# Reshaping an antibody against a ParB N-terminal domain-containing protein

The antibody Fv in this study covered a surface made of short strands, loops and a helical stretch on a ParB N-terminal domain-containing protein from Cyanophyceae. All structures and outcomes here were computed, so read every effect on binding as a prediction.

Target sequence: MKLQTKLIAVKRINSSTARSSFSADEIEQVANLIVNAEGIINPIILRQHSLESYEVVDGHFEYHAAVRAKEISLLKGETVQAIILEPENEEILLEQVSILRRILLHHSHLQPHLP

Starting antibody: VH: EVQLVQSGPELKKPGASVKVSCKASGYTFTKYKINWVRQAPGQGLEWMGWINIGRDKPTYADDFKGRFVFSLDTSVSTAYLQISSLKAEDTAVYYCERYGYPSNWGQGTLVTVSS VL: DIQVTQSPSSLSASVGDRVTITCITSTDEYAILNWYQQKPGKVPKLLISGANFLQPGVPSRFSGSGSGTDFTLTISSLQPEDVATYYCLQHNIGLSTFGQGTKVEIK

Backbone model:
């Protein structure tokens, strides 16, 4: 099965984190970018728990920015790009998330050390 | 409707083998995982492992590595649990459960091992 | 190794009482914590997935909370039909473990 990005209604998404865990200025800045682009380039990783509900697995900052984007513009912020973990591919995708997140953290602290 | 129908009860002697079946219907079998769960008489639930059906890949809990084998026949949408070298302590009800949304359980298969 | 400690192992309460069951688990960033109900002589049933997501058809008196290692199942007003054994399950990538169960009775 090919990996697909889907549009998911922000109101159906739940996060275990509070918006206050993130910089209000960065949330506002990215929320305006989401409104202007009518989307986000980093899909939120979701797990479905019911027909009406999804859990954020990775991308909590992106989620809170999407919530703020919906507050700014209901029509332009109604949905957000997401990848839904399926039982068949859950393990492989979570391994990718773990590795990619570690690489990004390393780069955000300047250049990686060459071994 | 989603159904998991398991094979009937088994009475075995120590040292024998048994193969429990779990036939699925009402959904795309290869898109999901099947959990196997044991419950000895009067005891709690015990996770044995699961099989990723689309990838034909079993994963076993430590206590179930060895004599316990998960397998599939996708042509008849059926998962199997085989237990070799049966011991009296293998006496239990064995459940299959569809992992993923929504969850669904088989009715259980009683395996009795006595001399 | 996944270690899951569920408490209490049994409890007895009156109809209408608030019942709380706890589950202490191993930390895992991507783990799922589920709650199951098994009524006497019946197959288990998923009540709550992902710590706090109530499953369709489950009465609203059931709720789940918690994160990290400490999780709680609450029955806000115990009913006669809630007599059952309740289990938590921690699903990690690759491994899972049930708690030992909590038997709930009406006194």

Numbering runs sequentially along each chain. At the start, heavy-chain Y32, K33, N52, R55 and Y99 gathered around the target's P87, E88 and E90, while heavy-chain Y101 lay against target H49 and S50. Light-chain F53 covered target N14, H49 and S53 to E55, and light-chain Y30 and I32 met target R47. Each mutant was built on the running best and compared with it.

## Mutant 1

Heavy-chain W50F and Y101F with light-chain E29V and Y30F seemed to hurt predicted binding badly. No reliable complex could be modelled, and the starting design was kept. Light-chain E29 had formed a salt bridge with target R101, which valine cannot make, and both tyrosines lost their hydroxyls. Which loss mattered, if any, remained unresolved.

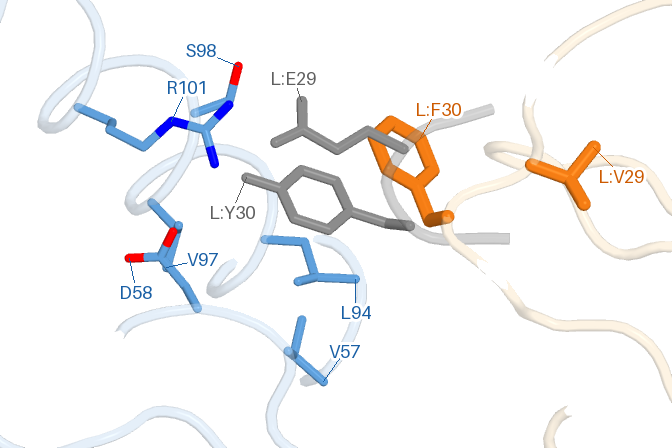
Light-chain Y30F and E29V are laid onto the earlier pose near target V57, L94 and R101, with old side chains gray, new ones orange and target residues blue. Dashes in these pictures mark polar contacts in a single prediction; some don't hold up in repeat predictions, and the text doesn't count them.

## Mutant 2

Light-chain I32N was judged stabilizing for the modelled complex and became the running best. In CDR-L1, asparagine rested against target R47 just as isoleucine had. Heavy-chain Y101 gained contact with target Q48, while heavy-chain K31 left target M1. A polar amide probably suited the charged arginine better than a hydrocarbon did, although no hydrogen bond between them appeared in this model.

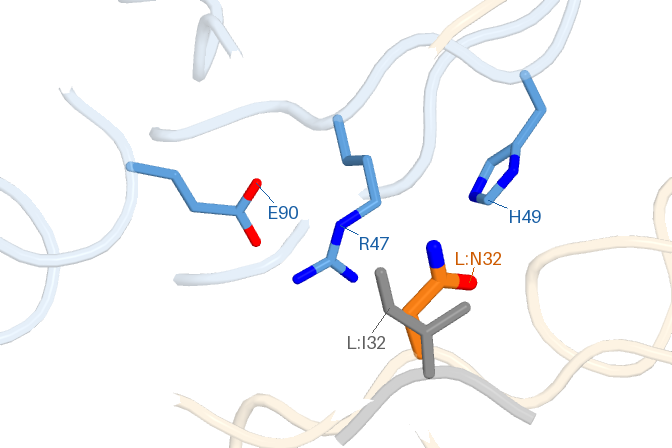
Light-chain I32N is shown with target R47, H49 and E90.

## Mutant 3

Heavy-chain G54F and G100D with light-chain N32G and Q55D were predicted to weaken binding greatly, and were dropped. The antibody found no convincing placement. The heavy-chain glycines had grazed target E88 and P87, so their replacements may have crowded that loop. Light-chain N32 had rested on target R47, and light-chain Q55 had hydrogen-bonded to the backbone of target H49, so no single cause could be assigned.

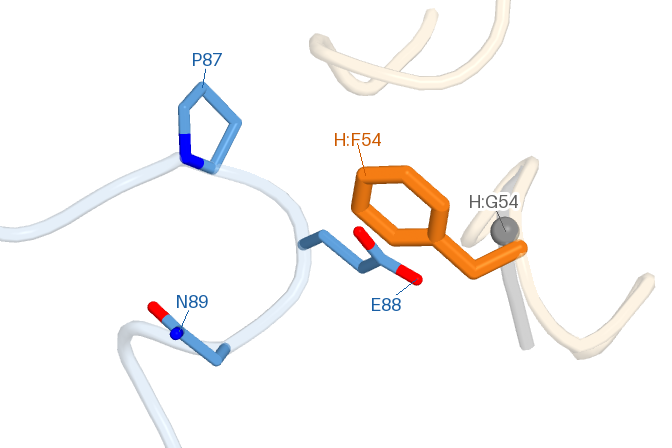
Heavy-chain G54F is laid onto the earlier pose beside target P87, E88 and N89.

## Mutant 4

Heavy-chain N52W and G100F with light-chain A31W and G94K fell far below the running best in predicted binding. No dependable pose emerged. Heavy-chain N52 had hydrogen-bonded to the backbone of target E88, and the other positions had held small residues skimming target P87, R47 and E91. Every replacement was much larger, which suggested crowding.

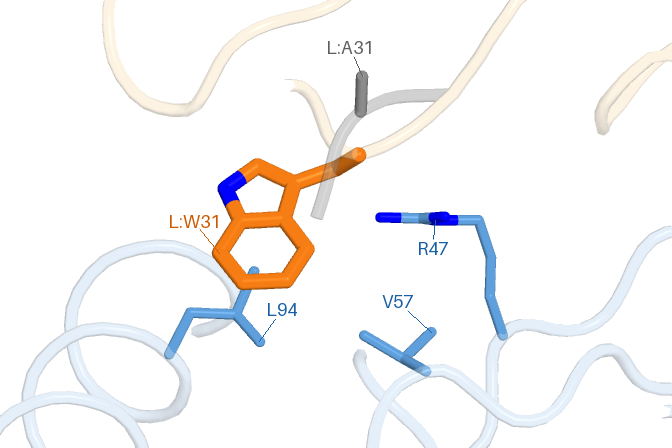
Light-chain A31W is laid onto the earlier pose near target R47, V57 and L94.

## Mutant 5

With light-chain H91Y, binding was expected to decrease sharply, and the change was set aside. The model no longer settled on a pose, even though this CDR-L3 histidine had made no persistent target contact. The contacts did not explain the result.

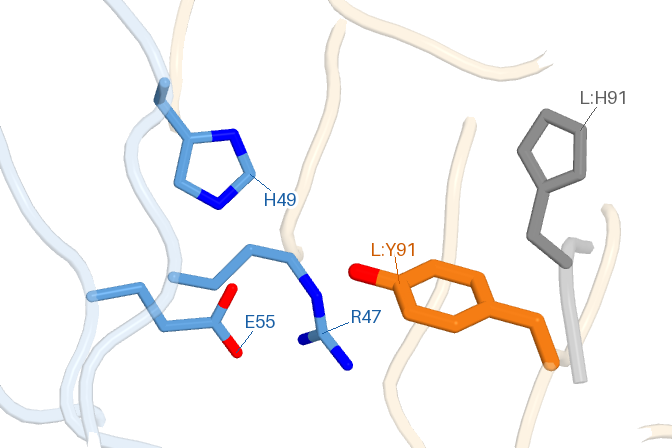
Light-chain H91Y is shown with target R47, H49 and E55.

## Mutant 6

With light-chain N52K, the modelled complex seemed about as tightly bound, and the running best stood. The CDR-L2 asparagine had made no lasting target contact, and the longer lysine only brushed target N14 and S15. Heavy-chain Y101 lost its contact with target Q48. Such glancing contact at the rim apparently added little.

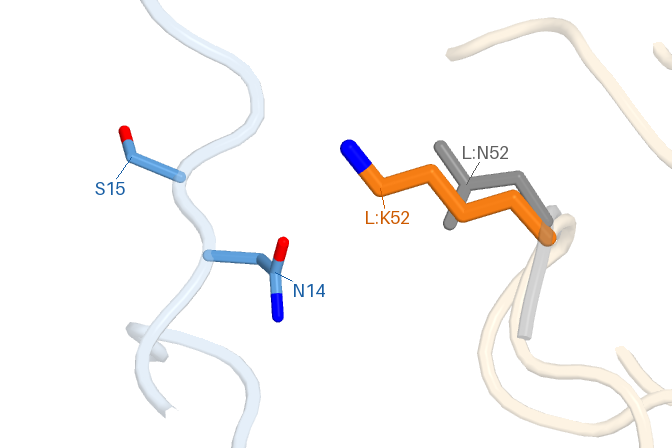
Light-chain N52K is shown beside target N14 and S15.

## Mutant 7

Heavy-chain Y99F and Y101V with light-chain Y30K and A31F appeared to damage predicted binding severely. The mutant had no trustworthy pose and was discarded. Heavy-chain Y99 had hydrogen-bonded to target E90, which phenylalanine's side chain cannot do. Heavy-chain Y101 had spanned target Q48 to L51, beyond a valine's likely reach. Light-chain Y30 had hydrogen-bonded to target R101, where lysine would bring a like charge. Any of these might have contributed.

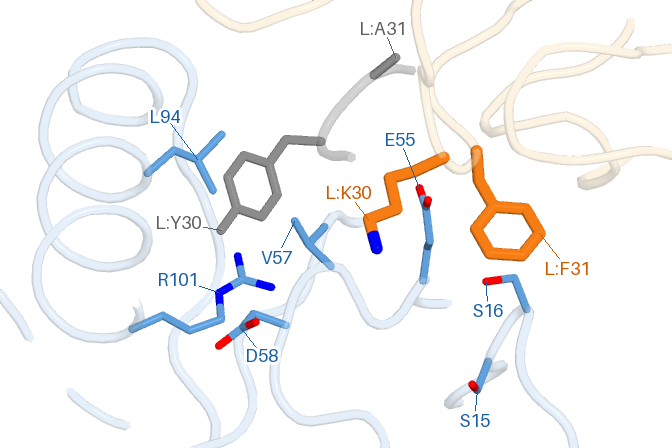
Light-chain Y30K and A31F are laid onto the earlier pose near target E55, V57, L94 and R101.

## Mutant 8

For heavy-chain S103Y with light-chain A31T, N52K and H91Y, the computed verdict was stabilizing, and all four were carried forward. Light-chain T31 grazed target E55 as well as R47, and light-chain K52 again brushed target N14 and S15. Neither new tyrosine held a target contact. Heavy-chain R55 gained a hydrogen bond to target N89, while light-chain Y30 lost its backbone bond to target R47.

These contacts did not clearly explain the gain. Light-chain H91Y had fared very poorly alone, so its effect apparently depended on the accompanying changes.

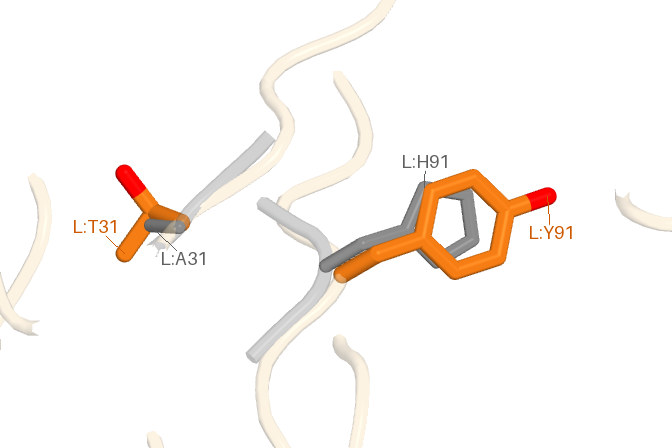
Light-chain A31T and H91Y are shown, with no target residue near enough to be drawn.

## Mutant 9

Light-chain K52Q left predicted binding essentially as it was and was not adopted. Lysine had skimmed target N14 and S15, and glutamine skimmed only N14. Together with mutant 6, this suggested that the position needed no positive charge.

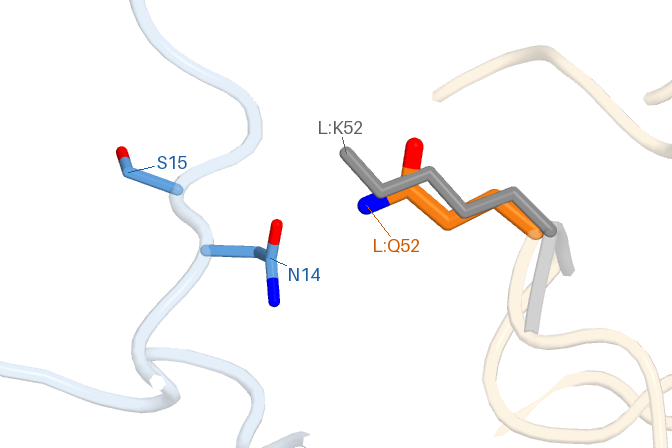
Light-chain K52Q is shown beside target N14 and S15.

## Mutant 10

Light-chain Y30G, T31F, N32K and I93G placed the mutant below the running best in predicted binding, so it was dropped. The glycines gave up the packing of Y30 on target V57 and L94, and most of that of I93 on target E91 and L94. Light-chain K32 put a positive charge near target R47, a plausible source of repulsion. New contacts of light-chain F31 with target S16 and light-chain P56 with target S50 apparently did not compensate.

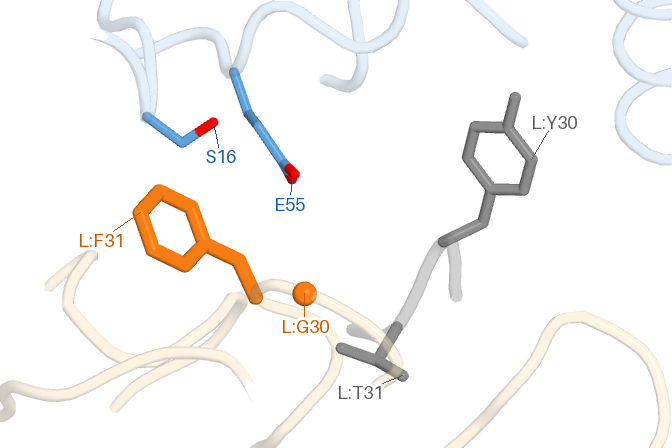
Light-chain Y30G and T31F are shown near target S16 and E55, with the old binder laid onto the new pose.

## Mutant 11

Once heavy-chain T30I, Y32N and N52Y and light-chain F53Y were introduced, binding was expected to fall steeply, and none was kept. Heavy-chain Y52 preserved the bond to the backbone of target E88, but heavy-chain K31 and R55 lost theirs, although K31 now packed on that residue. Heavy-chain positions 32 and 33 both left target P87, and light-chain Y53 no longer reached target S53. A looser hold on the target's P87 and E88 loop was one possible cause.

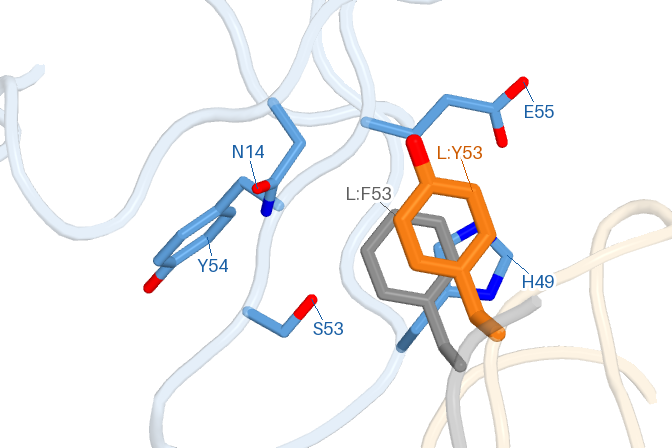
Light-chain F53Y is shown with target N14, H49, S53, Y54 and E55.

## Mutant 12

With heavy-chain Y32H and R55L and light-chain Y30V and F53N, the modelled complex seemed far more loosely bound, and the running best stood. Heavy-chain H32 still packed on target P87, but heavy-chain L55 could not replace arginine's hydrogen bonds to target E88 and N89. Light-chain V30 had no lasting contact. Light-chain N53 hydrogen-bonded to target E55 but left N14 and S53, and light-chain S49 lost its bond to target H49. New backbone bonds to target P87 and R47 apparently could not offset these losses.

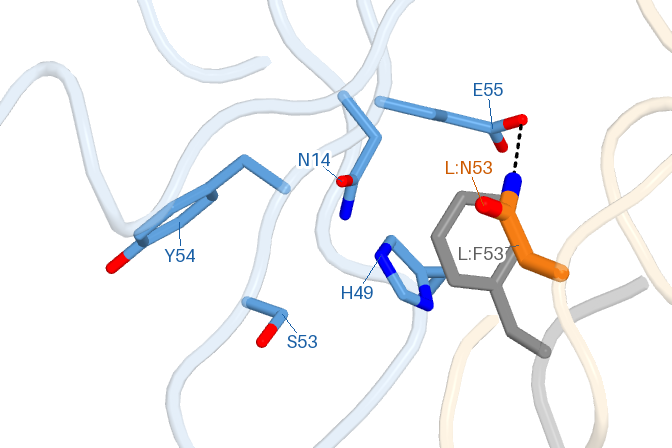
Light-chain F53N is shown with target N14, H49, S53, Y54 and E55.

## Mutant 13

Heavy-chain Y103S with light-chain Y30G, T31F and N32I seemed to hurt predicted binding greatly. No credible pose remained, and the mutant was discarded. It removed the light-chain ring lying on target V57 and L94, added bulk next door and reversed the favorable change beside target R47. Heavy-chain Y103 had held no target contact, so the effect of reverting it was unclear.

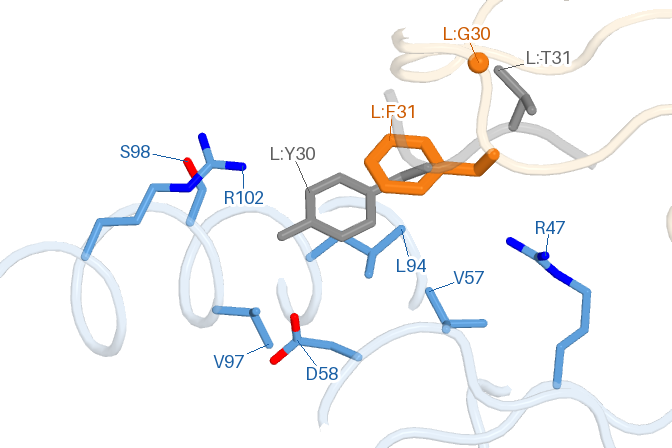
Light-chain T31F and Y30G are laid onto the earlier pose near target R47, V57 and L94.

## Mutant 14

Heavy-chain K31E and N52H with light-chain E29D and N32D were judged strongly destabilizing in the model, and were dropped. The complex could not be placed reliably. Heavy-chain K31 and N52 had both hydrogen-bonded to the backbone of target E88, whose acidic side chain might repel a new glutamate. Light-chain D32 could in principle have paired with target R47, but any benefit was hidden in this combination.

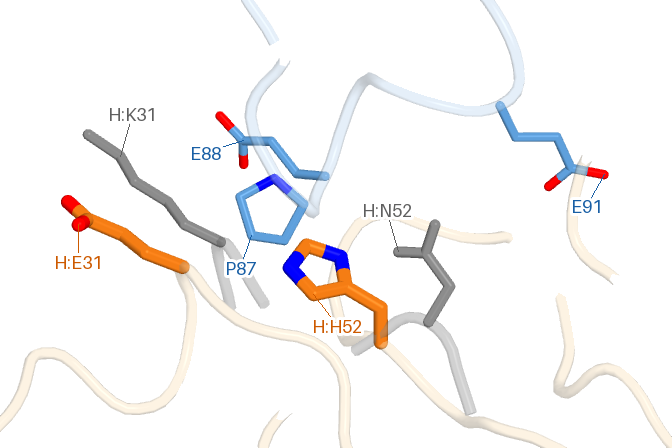
Heavy-chain N52H and K31E are shown with target P87, E88 and E91.

## Mutant 15

Light-chain G50S was predicted to weaken binding markedly and was not kept. The CDR-L2 glycine had only grazed target H49 and E55, whereas serine packed on E55 and hydrogen-bonded to it. Light-chain K52 also gained a bond to the backbone of target S15. However, light-chain S49 and Q55 lost their hydrogen bonds to target H49, and light-chain F53 left target S53. Even a small side chain here probably displaced the loop, costing more than the new bonds returned.

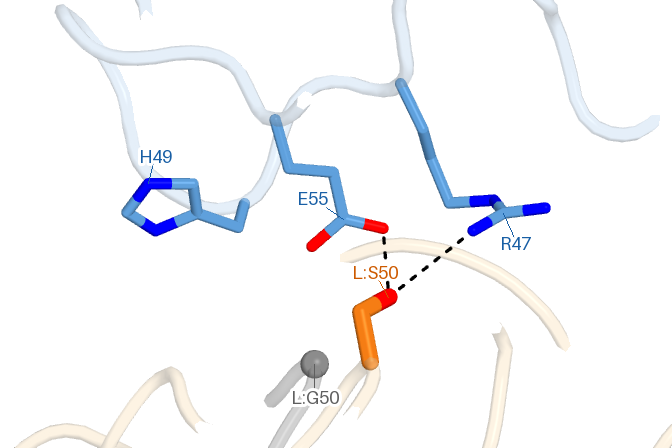
Light-chain G50S is shown with target R47, H49 and E55.

## Mutant 16

Heavy-chain Y32M and G54A with light-chain E29I and N92Y lifted predicted binding above the running best, and all four were kept. Heavy-chain A54 grazed target E88 as glycine had, and the other new residues held no steady contact. Elsewhere, light-chain T31 and N32 gained hydrogen bonds to target E55 and R47 respectively, and light-chain P56 met target S50.

Packing on target P87 by heavy-chain position 32 was lost, as were light-chain Y30's contacts with target V57 and L94 and heavy-chain K31's backbone bond to target E88. The gain may have come indirectly, from a better-seated CDR-L1, but no single change could be credited.

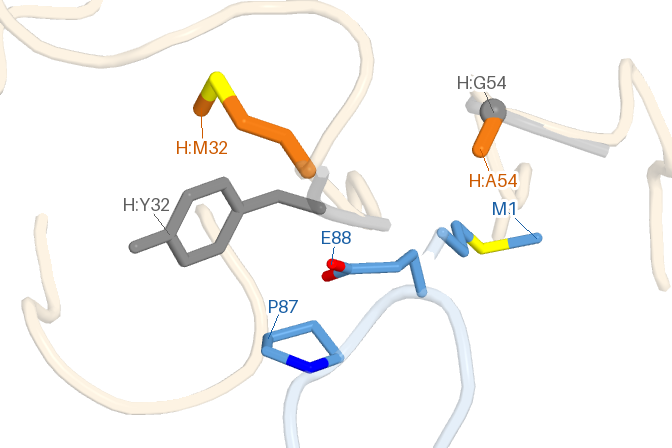
Heavy-chain Y32M and G54A are shown with target M1, P87 and E88.

## What the predictions favor on this target

Mutant 16 was the best design overall, predicted to bind far better than the start, with moderate confidence in its interface. It carried heavy-chain Y32M, G54A and S103Y, and light-chain E29I, A31T, I32N, N52K, H91Y and N92Y.

Final antibody: VH: EVQLVQSGPELKKPGASVKVSCKASGYTFTKMKINWVRQAPGQGLEWMGWINIARDKPTYADDFKGRFVFSLDTSVSTAYLQISSLKAEDTAVYYCERYGYPYNWGQGTLVTVSS VL: DIQVTQSPSSLSASVGDRVTITCITSTDIYTNLNWYQQKPGKVPKLLISGAKFLQPGVPSRFSGSGSGTDFTLTISSLQPEDVATYYCLQYYIGLSTFGQGTKVEIK

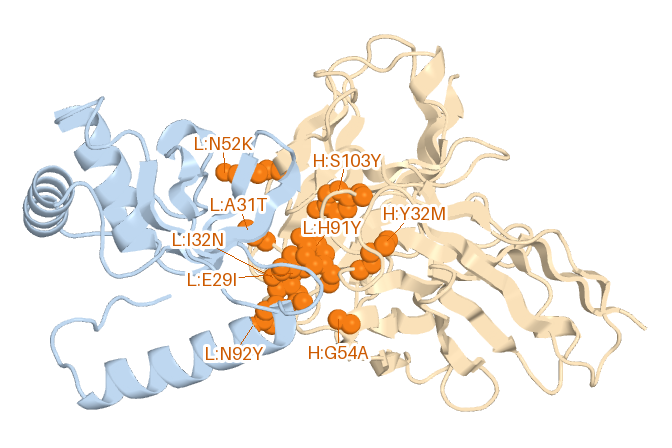
The final complex is shown with the target pale blue, the binder pale orange and side chains that differ from the start as orange spheres.

On the target's strands, the predictions favored small polar residues at light-chain 31 and 32, hydrogen-bonding to target E55 and R47. Around target H49, they favored the hydrogen bonds of light-chain S49 and Q55, room left by light-chain G50, and broad aromatic cover from light-chain F53 and heavy-chain Y101.

At the other patch, the best model used the hydrogen-bond donors heavy-chain N52 and R55 against the backbone of target E88, and heavy-chain Y99 against target E90. Heavy-chain K31, K33 and W50 packed on target E88, P87 and E91. Most of these residues were changed only in groups, if at all, so their individual worth remained uncertain. Light-chain 52 tolerated several polar residues, and the early contacts of light-chain E29 and Y30 and heavy-chain Y32 appeared dispensable.

The predictions argued against serine at light-chain 50 and, more tentatively, against positive charge beside target R47, large rings at light-chain 31 and bulk at heavy-chain 52, 54 or 100. Above all, they disfavored new contacts gained at the expense of the hydrogen bonds to target H49.